# Designing a nanobody against YjhB

The target is YjhB from Actinomycetes, an ADP-ribose pyrophosphatase of the NUDIX family. The site combines hydrophobic and aromatic residues on its strands with nearby arginines, acidic loops and a glutamate on a helix.

Target sequence: MVTPENVLVAAGVLVRQQLGGQVLLQLRSDDGTWGLPGGRLEPGETLERAARRELWEETGLTAGQLRQLDVYSGPEFVVRYPDGYAAYVVGATFETSEFSGRLRADDAGETAGLAWFSEDRLPVQVNPYNRLVLRRAGLQL

Starting nanobody: QLQLVESGGGLVQAGGSMRLSCAASRNIRFLYVGWHRQAPGKQRELVAKIIGGSISYADSVKGRFTISRDNTKNTVYLQMNSLKVEDTAVYYCAARRFFRMTDYWGQGTQVTVSS

Predicted complex (target, then binder):
């Protein structure tokens, strides 16, 4: 397995319902696994702007105040693509319980579902990258 | 709703040139954009790609074909020069977003090179 020579920067959002502390997860169409809404930092964006943009694009929600919950990096945070391209990921997790809008799946077919989960009953189908991200955010996986 | 639409194909004489375009329906920066082709009775093959900023070509087209993209127009190009009869194929545009494992594909455009 070839060591990645690329680095990508990502930002995601842990959205919490105020009542019950449920968290919003996204089911990905491409691999059938759950994770946080999020994606790549685009040129010129701050991490917070990227997190806010990705949340809206993928879920329809507009975040109010975002708090930076975590910044992660290191050899365990890797994305590998089917064609052999691979990258280490430096990422930030933001958290909010202040949001508005109506949940909707991405029309591009990349999101198979959106659901709220109790923190003690998280889904089993989580890929290794997102498992690490969620554990660092304090969730039991 | 993300759609890729190819254009620019048609009939061209051997030795000629042609440029294919692939327009994306949204302003998205892709990790991967590429051109593939499929000749009758053959497997689809990669022709040219841009992935993570790096460009590469199939050996059969190096020096003759050039892939490029214009992010302001959400468009990927394939400039094909010194065309040969064996370049005859349906050409497909493909793209993949960052942090996604599935490619989007266009419907294809026919390129026919006559001798």
């Amino acid at each position: 397995m070839v060591t990645p020579e690329n680095v990508l920067v990502a930002a995601g959002v842990l959205v919490r319902q105020q009542l019950g502390g449920q968290v919003l997860l996204q089911l990905r169409s491409d691999d059938g696994t759950w994770g946080l809404p999020g994606g790549r930092l685009e040129p010129g964006e701050t991490l917070e702007r990227a997190a806010r943009r990705e949340l809206w694009e993928e879920t329809g929600l507009t975040a109010g105040q975002l708090r930076q919950l975590d910044v992660y990096s290191g050899p365990e945070f890797v994305v590998r693509y089917p064609d052999g391209y691979a990258a280490y990921v430096v990422g930030a997790t933001f958290e909010t319980s202040e949001f508005s809008g109506r949940l909707r799946a991405d029309d591009a077919g990349e999101t198979a579902g959106l659901a709220w989960f109790s923190e003690d009953r998280l889904p089993v189908q989580v890929n290794p990258y997102n498992r690490l991200v969620l554990r660092r955010a304090g969730l039991q996986l | 709703q993300l759609q890729l639409v190819e254009s620019g194909g048609g009939l061209v004489q051997a030795g000629g040139s042609m440029r294919l375009s692939c327009a994306a329906s949204r302003n998205i920066r892709f990790l991967y954009v590429g051109w593939h082709r499929q000749a009758p009775g053959k497997q689809r093959e990669l022709v040219a790609k841009i992935i993570g900023g790096s460009i590469s070509y199939a050996d059969s087209v190096k020096g003759r074909f050039t892939i490029s993209r214009d992010n302001t127009k959400n468009t990927v190009y394939l400039q094909m020069n010194s065309l040969k009869v064996e370049d005859t194929a349906v050409y497909y545009c493909a793209a993949r977003r960052f942090f996604r494992m599935t490619d989007y594909w266009g419907q294809g455009t026919q390129v026919t090179v006559s001798s």

Nothing here has been measured: every structure and outcome comes from a computational prediction. Numbering is sequential along each chain and follows no antibody scheme. Each mutant carries mutations in the nanobody and is compared with the parent, the best design so far.

## The CDR1 and CDR3 loops

Q: What happens with Arg29→Gly and Leu31→Met in CDR1, plus Arg100→Lys and Thr102→Gly in CDR3?

A: The mutant scores far below the parent. In the parent, Arg100 forms salt bridges with target Glu58 and Glu110, Arg29 rests against target Glu42, and Leu31 meets target Tyr81 and Tyr85. Lysine has less reach than arginine and glycines may loosen the loops, but the mutant cannot be placed reliably, so the cause stays open.

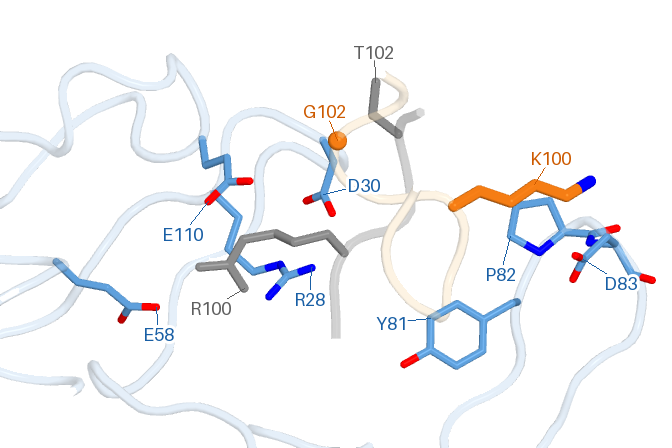
Arg100→Lys and Thr102→Gly are overlaid on the parent's pose, with old side chains gray, new ones orange and target residues, including Asp30, Glu58 and Glu110, blue. Here and below, any dashes link polar atoms that lie close in one sampled model; some don't hold up in repeat predictions, and the text doesn't count them.

Q: How does Arg26→Tyr in CDR1 fare with Arg96→Tyr, Arg97→Gly and Tyr104→Leu in CDR3?

A: The set is predicted to be severely damaging. The parent pairs Arg96 with target Asp83 and Arg97 with target Asp106 and Glu110, while its Tyr104 hydrogen bonds to that same glutamate. No dependable pose emerges for the mutant, plausibly because these acidic loops lose their partners.

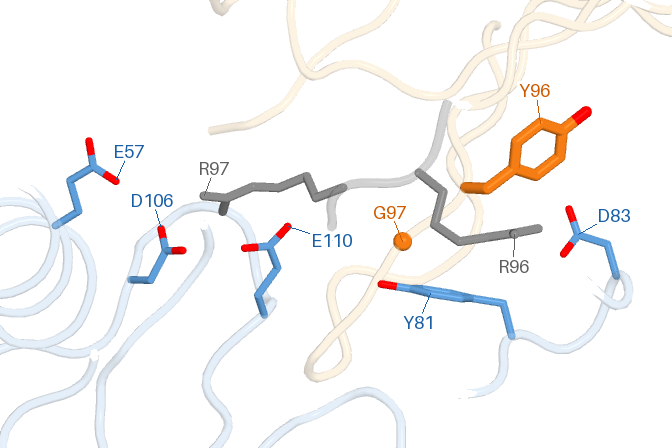
Arg97→Gly and Arg96→Tyr are overlaid on the parent's pose near target Tyr81, Asp83, Asp106 and Glu110.

Q: What about Arg26→Asn, Arg29→Gln and Leu31→Met with Met101→Tyr in CDR3?

A: They are predicted to destabilize the complex greatly. The parent's Met101 lies against target Asp30 and Tyr81, with a backbone hydrogen bond to Asp30. A rigid ring may fit less easily than flexible methionine, but the mutant's position is uncertain and the CDR1 mutations could equally be responsible.

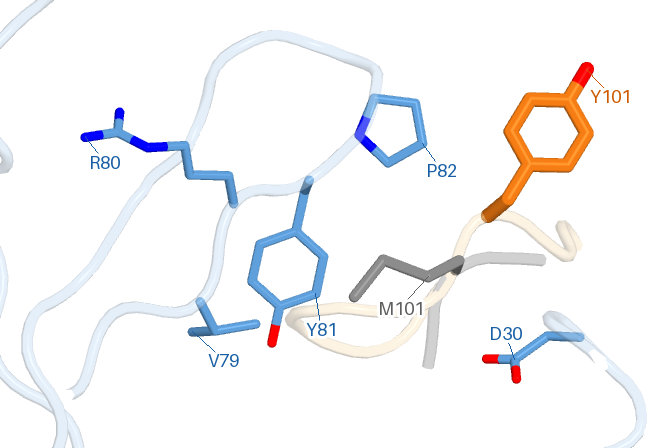
Met101→Tyr is superimposed on the parent's pose beside target Asp30, Val79 and Tyr81.

## CDR2 and the middle of CDR3

Q: What does Gly52→Asp in CDR2 do alone?

A: It is predicted to be tolerated, scoring about level with the parent, which is retained. Glycine only grazes target Tyr85, whereas aspartate rests against it and forms a hydrogen bond. The cost of taking water away from a carboxylate may cancel that gain.

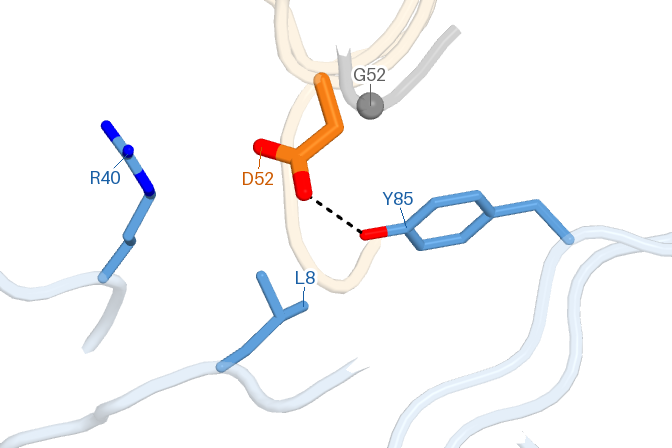
Gly52→Asp is shown with target Leu8, Arg40 and Tyr85.

Q: How do Arg29→Gly, Arg97→Lys, Arg100→Ser and Thr102→Gly fare together?

A: This mutant scores far below the parent, and its placement is unreliable. Serine cannot replace the salt bridges from binder Arg100 to target Glu58 and Glu110, and lysine may not span target Asp106 and Glu110 as Arg97 does. Added flexibility from the glycines could also contribute.

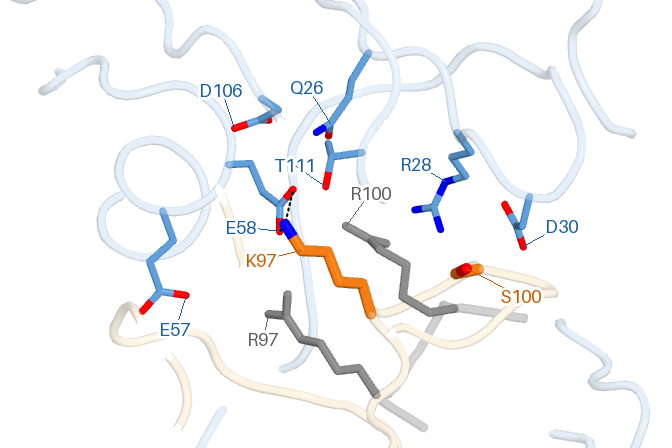
Arg97→Lys and Arg100→Ser appear with target Arg28, Glu58 and Asp106.

Q: What is the effect of Phe98→Tyr in CDR3?

A: The mutation is predicted to be advantageous, and this mutant becomes the parent. Both rings lie against target Leu8 and Arg40, so the contacts do not explain the gain. Tyrosine keeps the aromatic surface and adds a hydroxyl, which may suit a spot that is partly hydrophobic and partly polar.

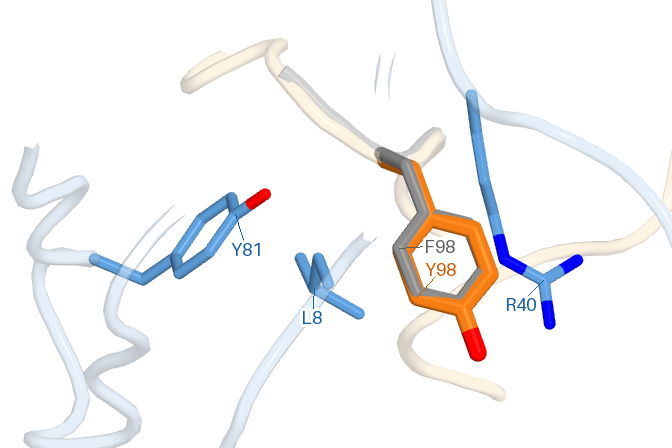
Phe98→Tyr is shown beside target Leu8, Arg40 and Tyr81.

Q: What follows from Arg26→Val, Ile51→Phe, Tyr98→Thr and Met101→Glu, spread across the three CDRs?

A: The combination is predicted to be highly damaging. It removes the parent's salt bridges from Arg26 to target Asp106 and Asp107, enlarges a side chain touching target Tyr85, and takes away the ring at binder position 98. Glu101 might also repel target Asp30, although no trustworthy pose is available to check this.

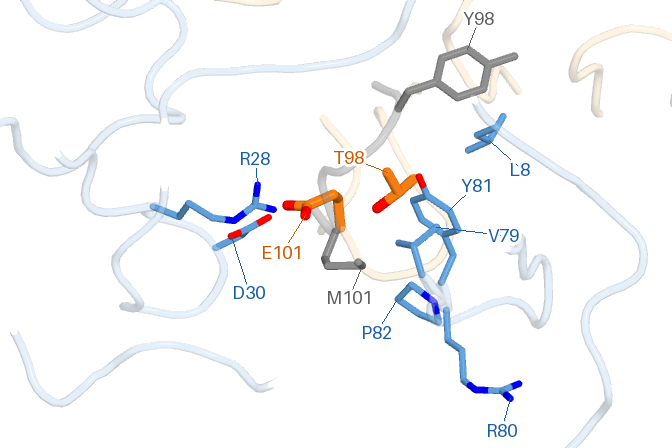
Met101→Glu and Tyr98→Thr are overlaid on the parent's pose near target Leu8, Asp30 and Tyr81.

## Around target Arg40 and Glu110

Q: How does a mutant with Ile28→Ser, Arg29→Gly, Arg97→Lys and Tyr98→Phe compare?

A: It scores below the parent. Lys97 keeps the salt bridge to target Glu110 but lacks arginine's link to Asp106. In CDR1, Gly29 gives up contact with target Pro43, and Ser28 only brushes target Glu42. Phe98 still meets target Leu8 and Arg40, yet it reverses the earlier gain and probably accounts for some of the decline.

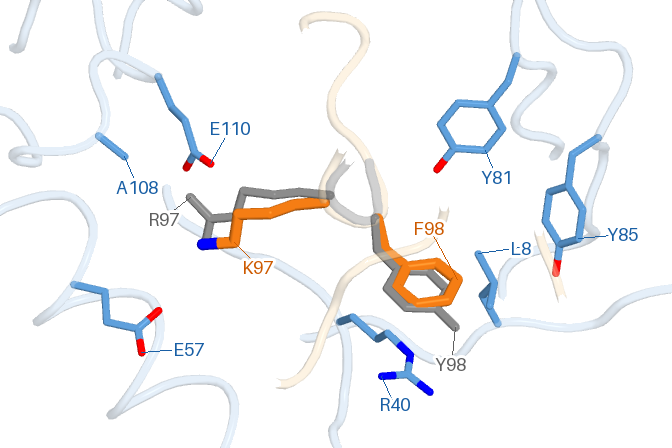
Arg97→Lys and Tyr98→Phe appear with target Leu8, Arg40 and Glu110.

Q: What do Tyr98→Glu, Met101→Phe, Thr102→Asn and Tyr104→Phe, all in CDR3, do?

A: They are predicted to destabilize the complex strongly. Glu98 gains a salt bridge to target Arg40, Phe101 extends onto target Asp31, Val79 and Pro82, and Asn102 settles against target Asp30. However, Phe104 loses tyrosine's hydrogen bonds to target Glu110 and the Ala108 backbone. Binder Arg26 and Arg97 also lose salt bridges to target Asp107 and Asp106, respectively. The new contacts apparently cannot make up for these losses and the missing ring at position 98.

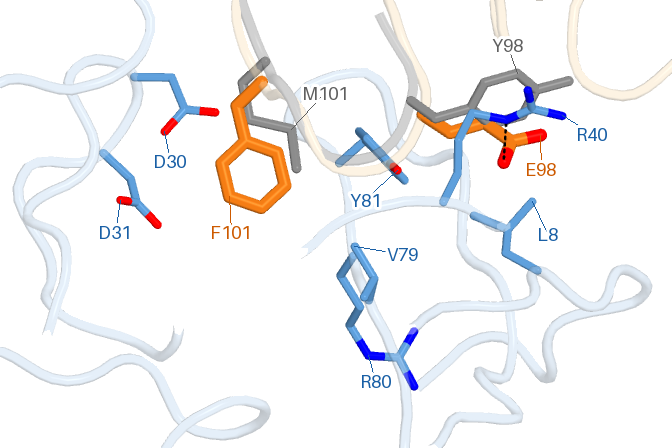
Met101→Phe and Tyr98→Glu are shown among target Leu8, Asp30, Asp31, Arg40 and Tyr81.

## The edge at target Tyr85

Q: What does Gly52→Leu in CDR2 do alone?

A: It is predicted to be damaging. Leucine presses against target Asn6 and Tyr85, where glycine makes little contact. Elsewhere, binder Arg29 gains a salt bridge to target Glu42, and binder Met101 reaches target Pro82. These additions do not explain the decline; since aspartate is tolerated, this edge may simply disfavor hydrophobic bulk.

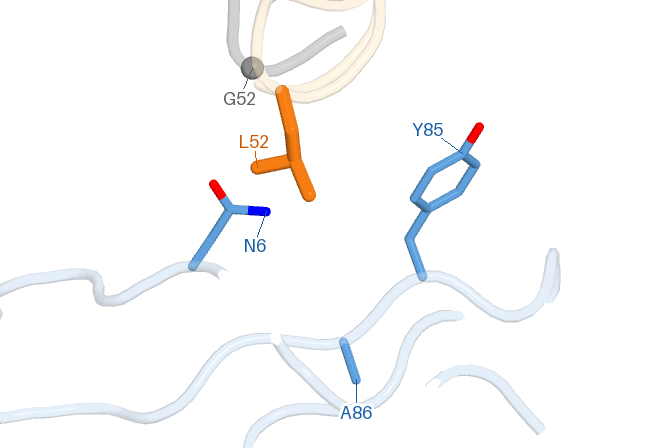
Gly52→Leu is shown with target Asn6, Tyr85 and Ala86.

Q: How do Arg29→Leu, Leu31→Ile, Gly52→Ile and Arg96→Tyr fare?

A: The mutant scores far below the parent and has no well-defined pose. In the parent, Leu31 and Arg96 both lean on target Tyr81, and Arg96 pairs with target Asp83. Tyrosine cannot keep that salt bridge, and the branched isoleucines may fit poorly near target Tyr85, but no single mutation can be blamed.

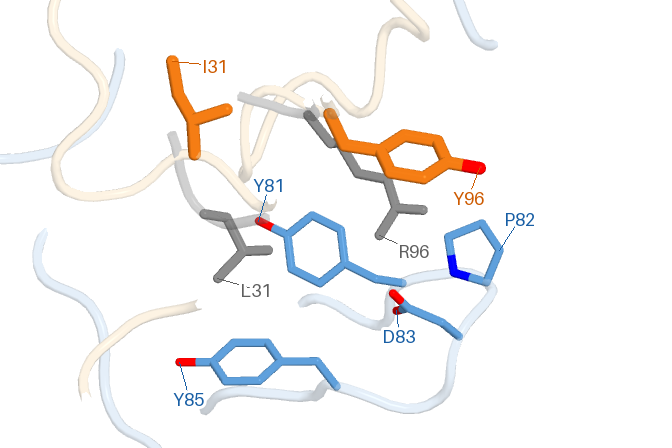
Arg96→Tyr and Leu31→Ile are superimposed on the parent's pose beside target Tyr81, Asp83 and Tyr85.

## The charged surroundings of CDR3

Q: What is the effect of Arg100→Phe alone?

A: It is predicted to destabilize the complex. Arginine forms salt bridges with target Glu58 and Glu110, whereas phenylalanine merely skims target Arg28 and Ser29. Other links also go: binder Arg96 to target Tyr81, binder Arg97 to target Asp106, and the hydrogen bond from binder Tyr104 to target Glu110. Arg100 therefore seems to help seat the whole loop, despite the like charge of target Arg28 nearby.

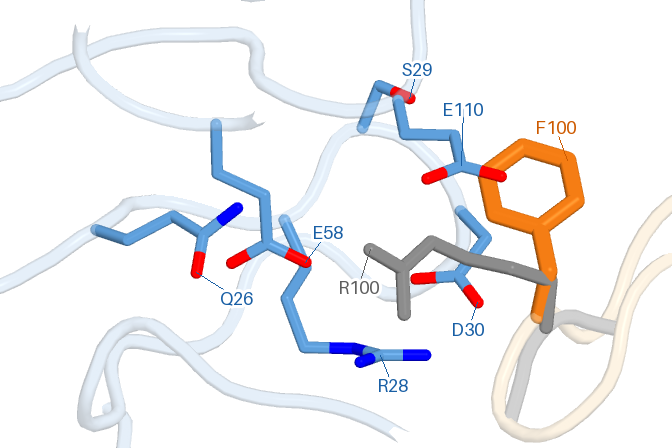
Arg100→Phe appears with target Arg28, Ser29, Glu58 and Glu110.

Q: What happens with Ile28→His, Gly52→Asp, Asp103→Leu and Tyr104→His?

A: This mutant scores above the parent and replaces it, carrying all four mutations forward. His104 keeps a hydrogen bond to target Glu110, Asp52 adds one to target Tyr85, and His28 lightly touches target Asp107 and Ala108. Binder position 103 makes no steady contact before or after.

Elsewhere, binder Leu2 gains a backbone hydrogen bond with target Asp107, binder Arg26 settles against that same residue, and binder Arg29 pairs with target Glu42. Target Glu110 loses its packing against binder Arg97 and its salt bridge with binder Arg100. As Gly52→Asp was neutral alone in an earlier parent, the gain probably involves the other mutations or their combination.

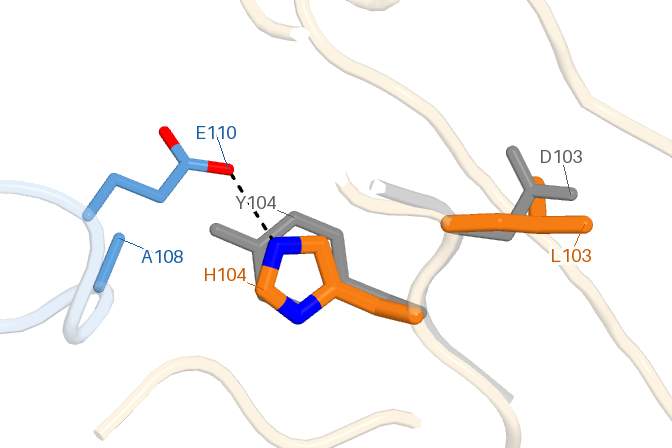
Tyr104→His and Asp103→Leu are shown with target Ala108 and Glu110.

Q: How do Leu31→Met, Arg97→Lys, Tyr98→Phe and Arg100→Lys fare together?

A: The set is predicted to be severely damaging. Met31 and Phe98 keep their predecessors' contacts. Lys97 loses the salt bridge to target Asp106, while Lys100 still pairs with target Glu58 but loses hydrogen bonds to target Gln26 and the Glu110 backbone. Charge alone may be insufficient where arginine's broad guanidinium group reaches several partners, though the return to Phe98 probably also costs something.

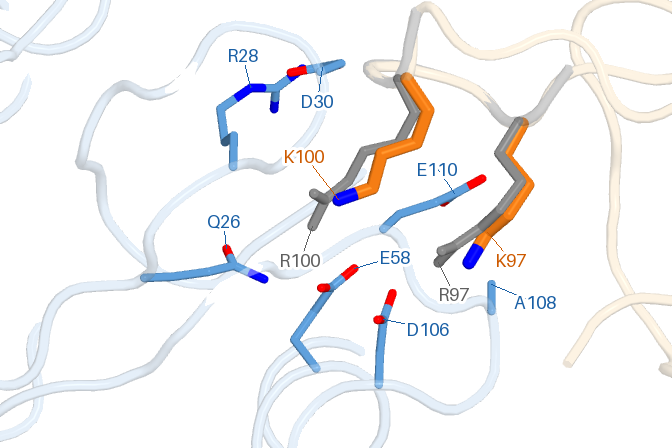
Arg100→Lys and Arg97→Lys appear among target Gln26, Glu58, Asp106 and Glu110.

Q: What does Tyr98→Lys do alone?

A: It is predicted to destabilize the complex greatly, leaving no reliable pose. Tyrosine offers a flat ring to target Leu8 and Arg40. Lysine removes the ring and probably repels that arginine. Threonine and glutamate also appeared here in poorly scoring combinations, consistent with a preference for an aromatic side chain.

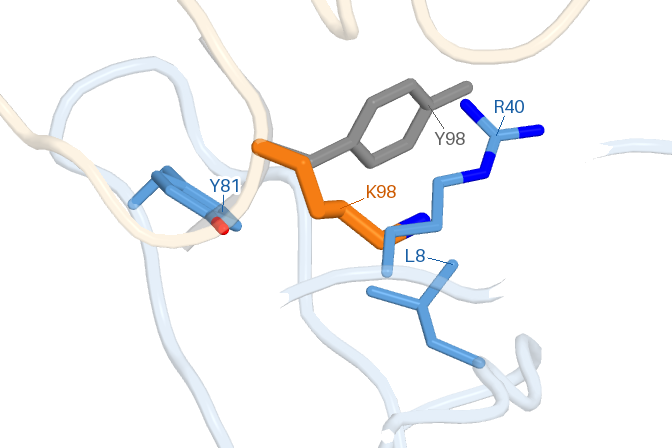
Tyr98→Lys is shown beside target Leu8, Arg40 and Tyr81.

## The interface as a whole

The best design carries Ile28→His, Gly52→Asp, Phe98→Tyr, Asp103→Leu and Tyr104→His. It scores far above the starting nanobody, and its interface is predicted with moderate confidence.

Final nanobody: QLQLVESGGGLVQAGGSMRLSCAASRNHRFLYVGWHRQAPGKQRELVAKIIDGSISYADSVKGRFTISRDNTKNTVYLQMNSLKVEDTAVYYCAARRYFRMTLHWGQGTQVTVSS

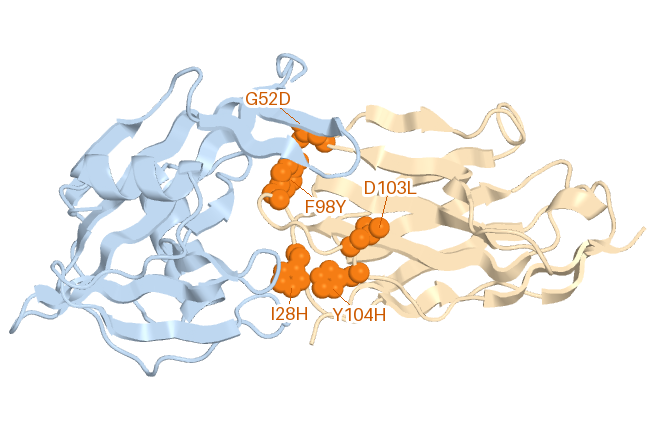
The whole complex is shown with the target pale blue, the nanobody pale orange and the side chains that differ from the start as orange spheres.

The predictions favor a CDR3 with an aromatic center flanked by arginines. Tyrosine is the best residue tried at position 98, against target Leu8 and Arg40. Binder Phe99 nestles among target Leu8, Ala10, Gly39, Arg40, Val79 and Val89, though it is never mutated, so its importance is inferred from contacts. Arginine is favored at position 100, facing target Glu58, and appears preferable at 97, spanning target Asp106 and Glu110.

Around this center, the models favor a hydrogen-bonding residue, histidine or tyrosine, at position 104 for target Glu110. They also support keeping Arg96 for target Asp83, and Leu31, Ile51 and Met101 around target Tyr81 and Tyr85, although these positions change only in combinations. Position 52 accepts glycine or aspartate.

The predictions argue against lysine at 98, phenylalanine at 100 and hydrophobic bulk at 52, and less directly against swapping the CDR3 arginines for lysine or adding glycines to the loops. They favor preserving the aromatic center and its links to the target's acidic residues over simply adding contacts.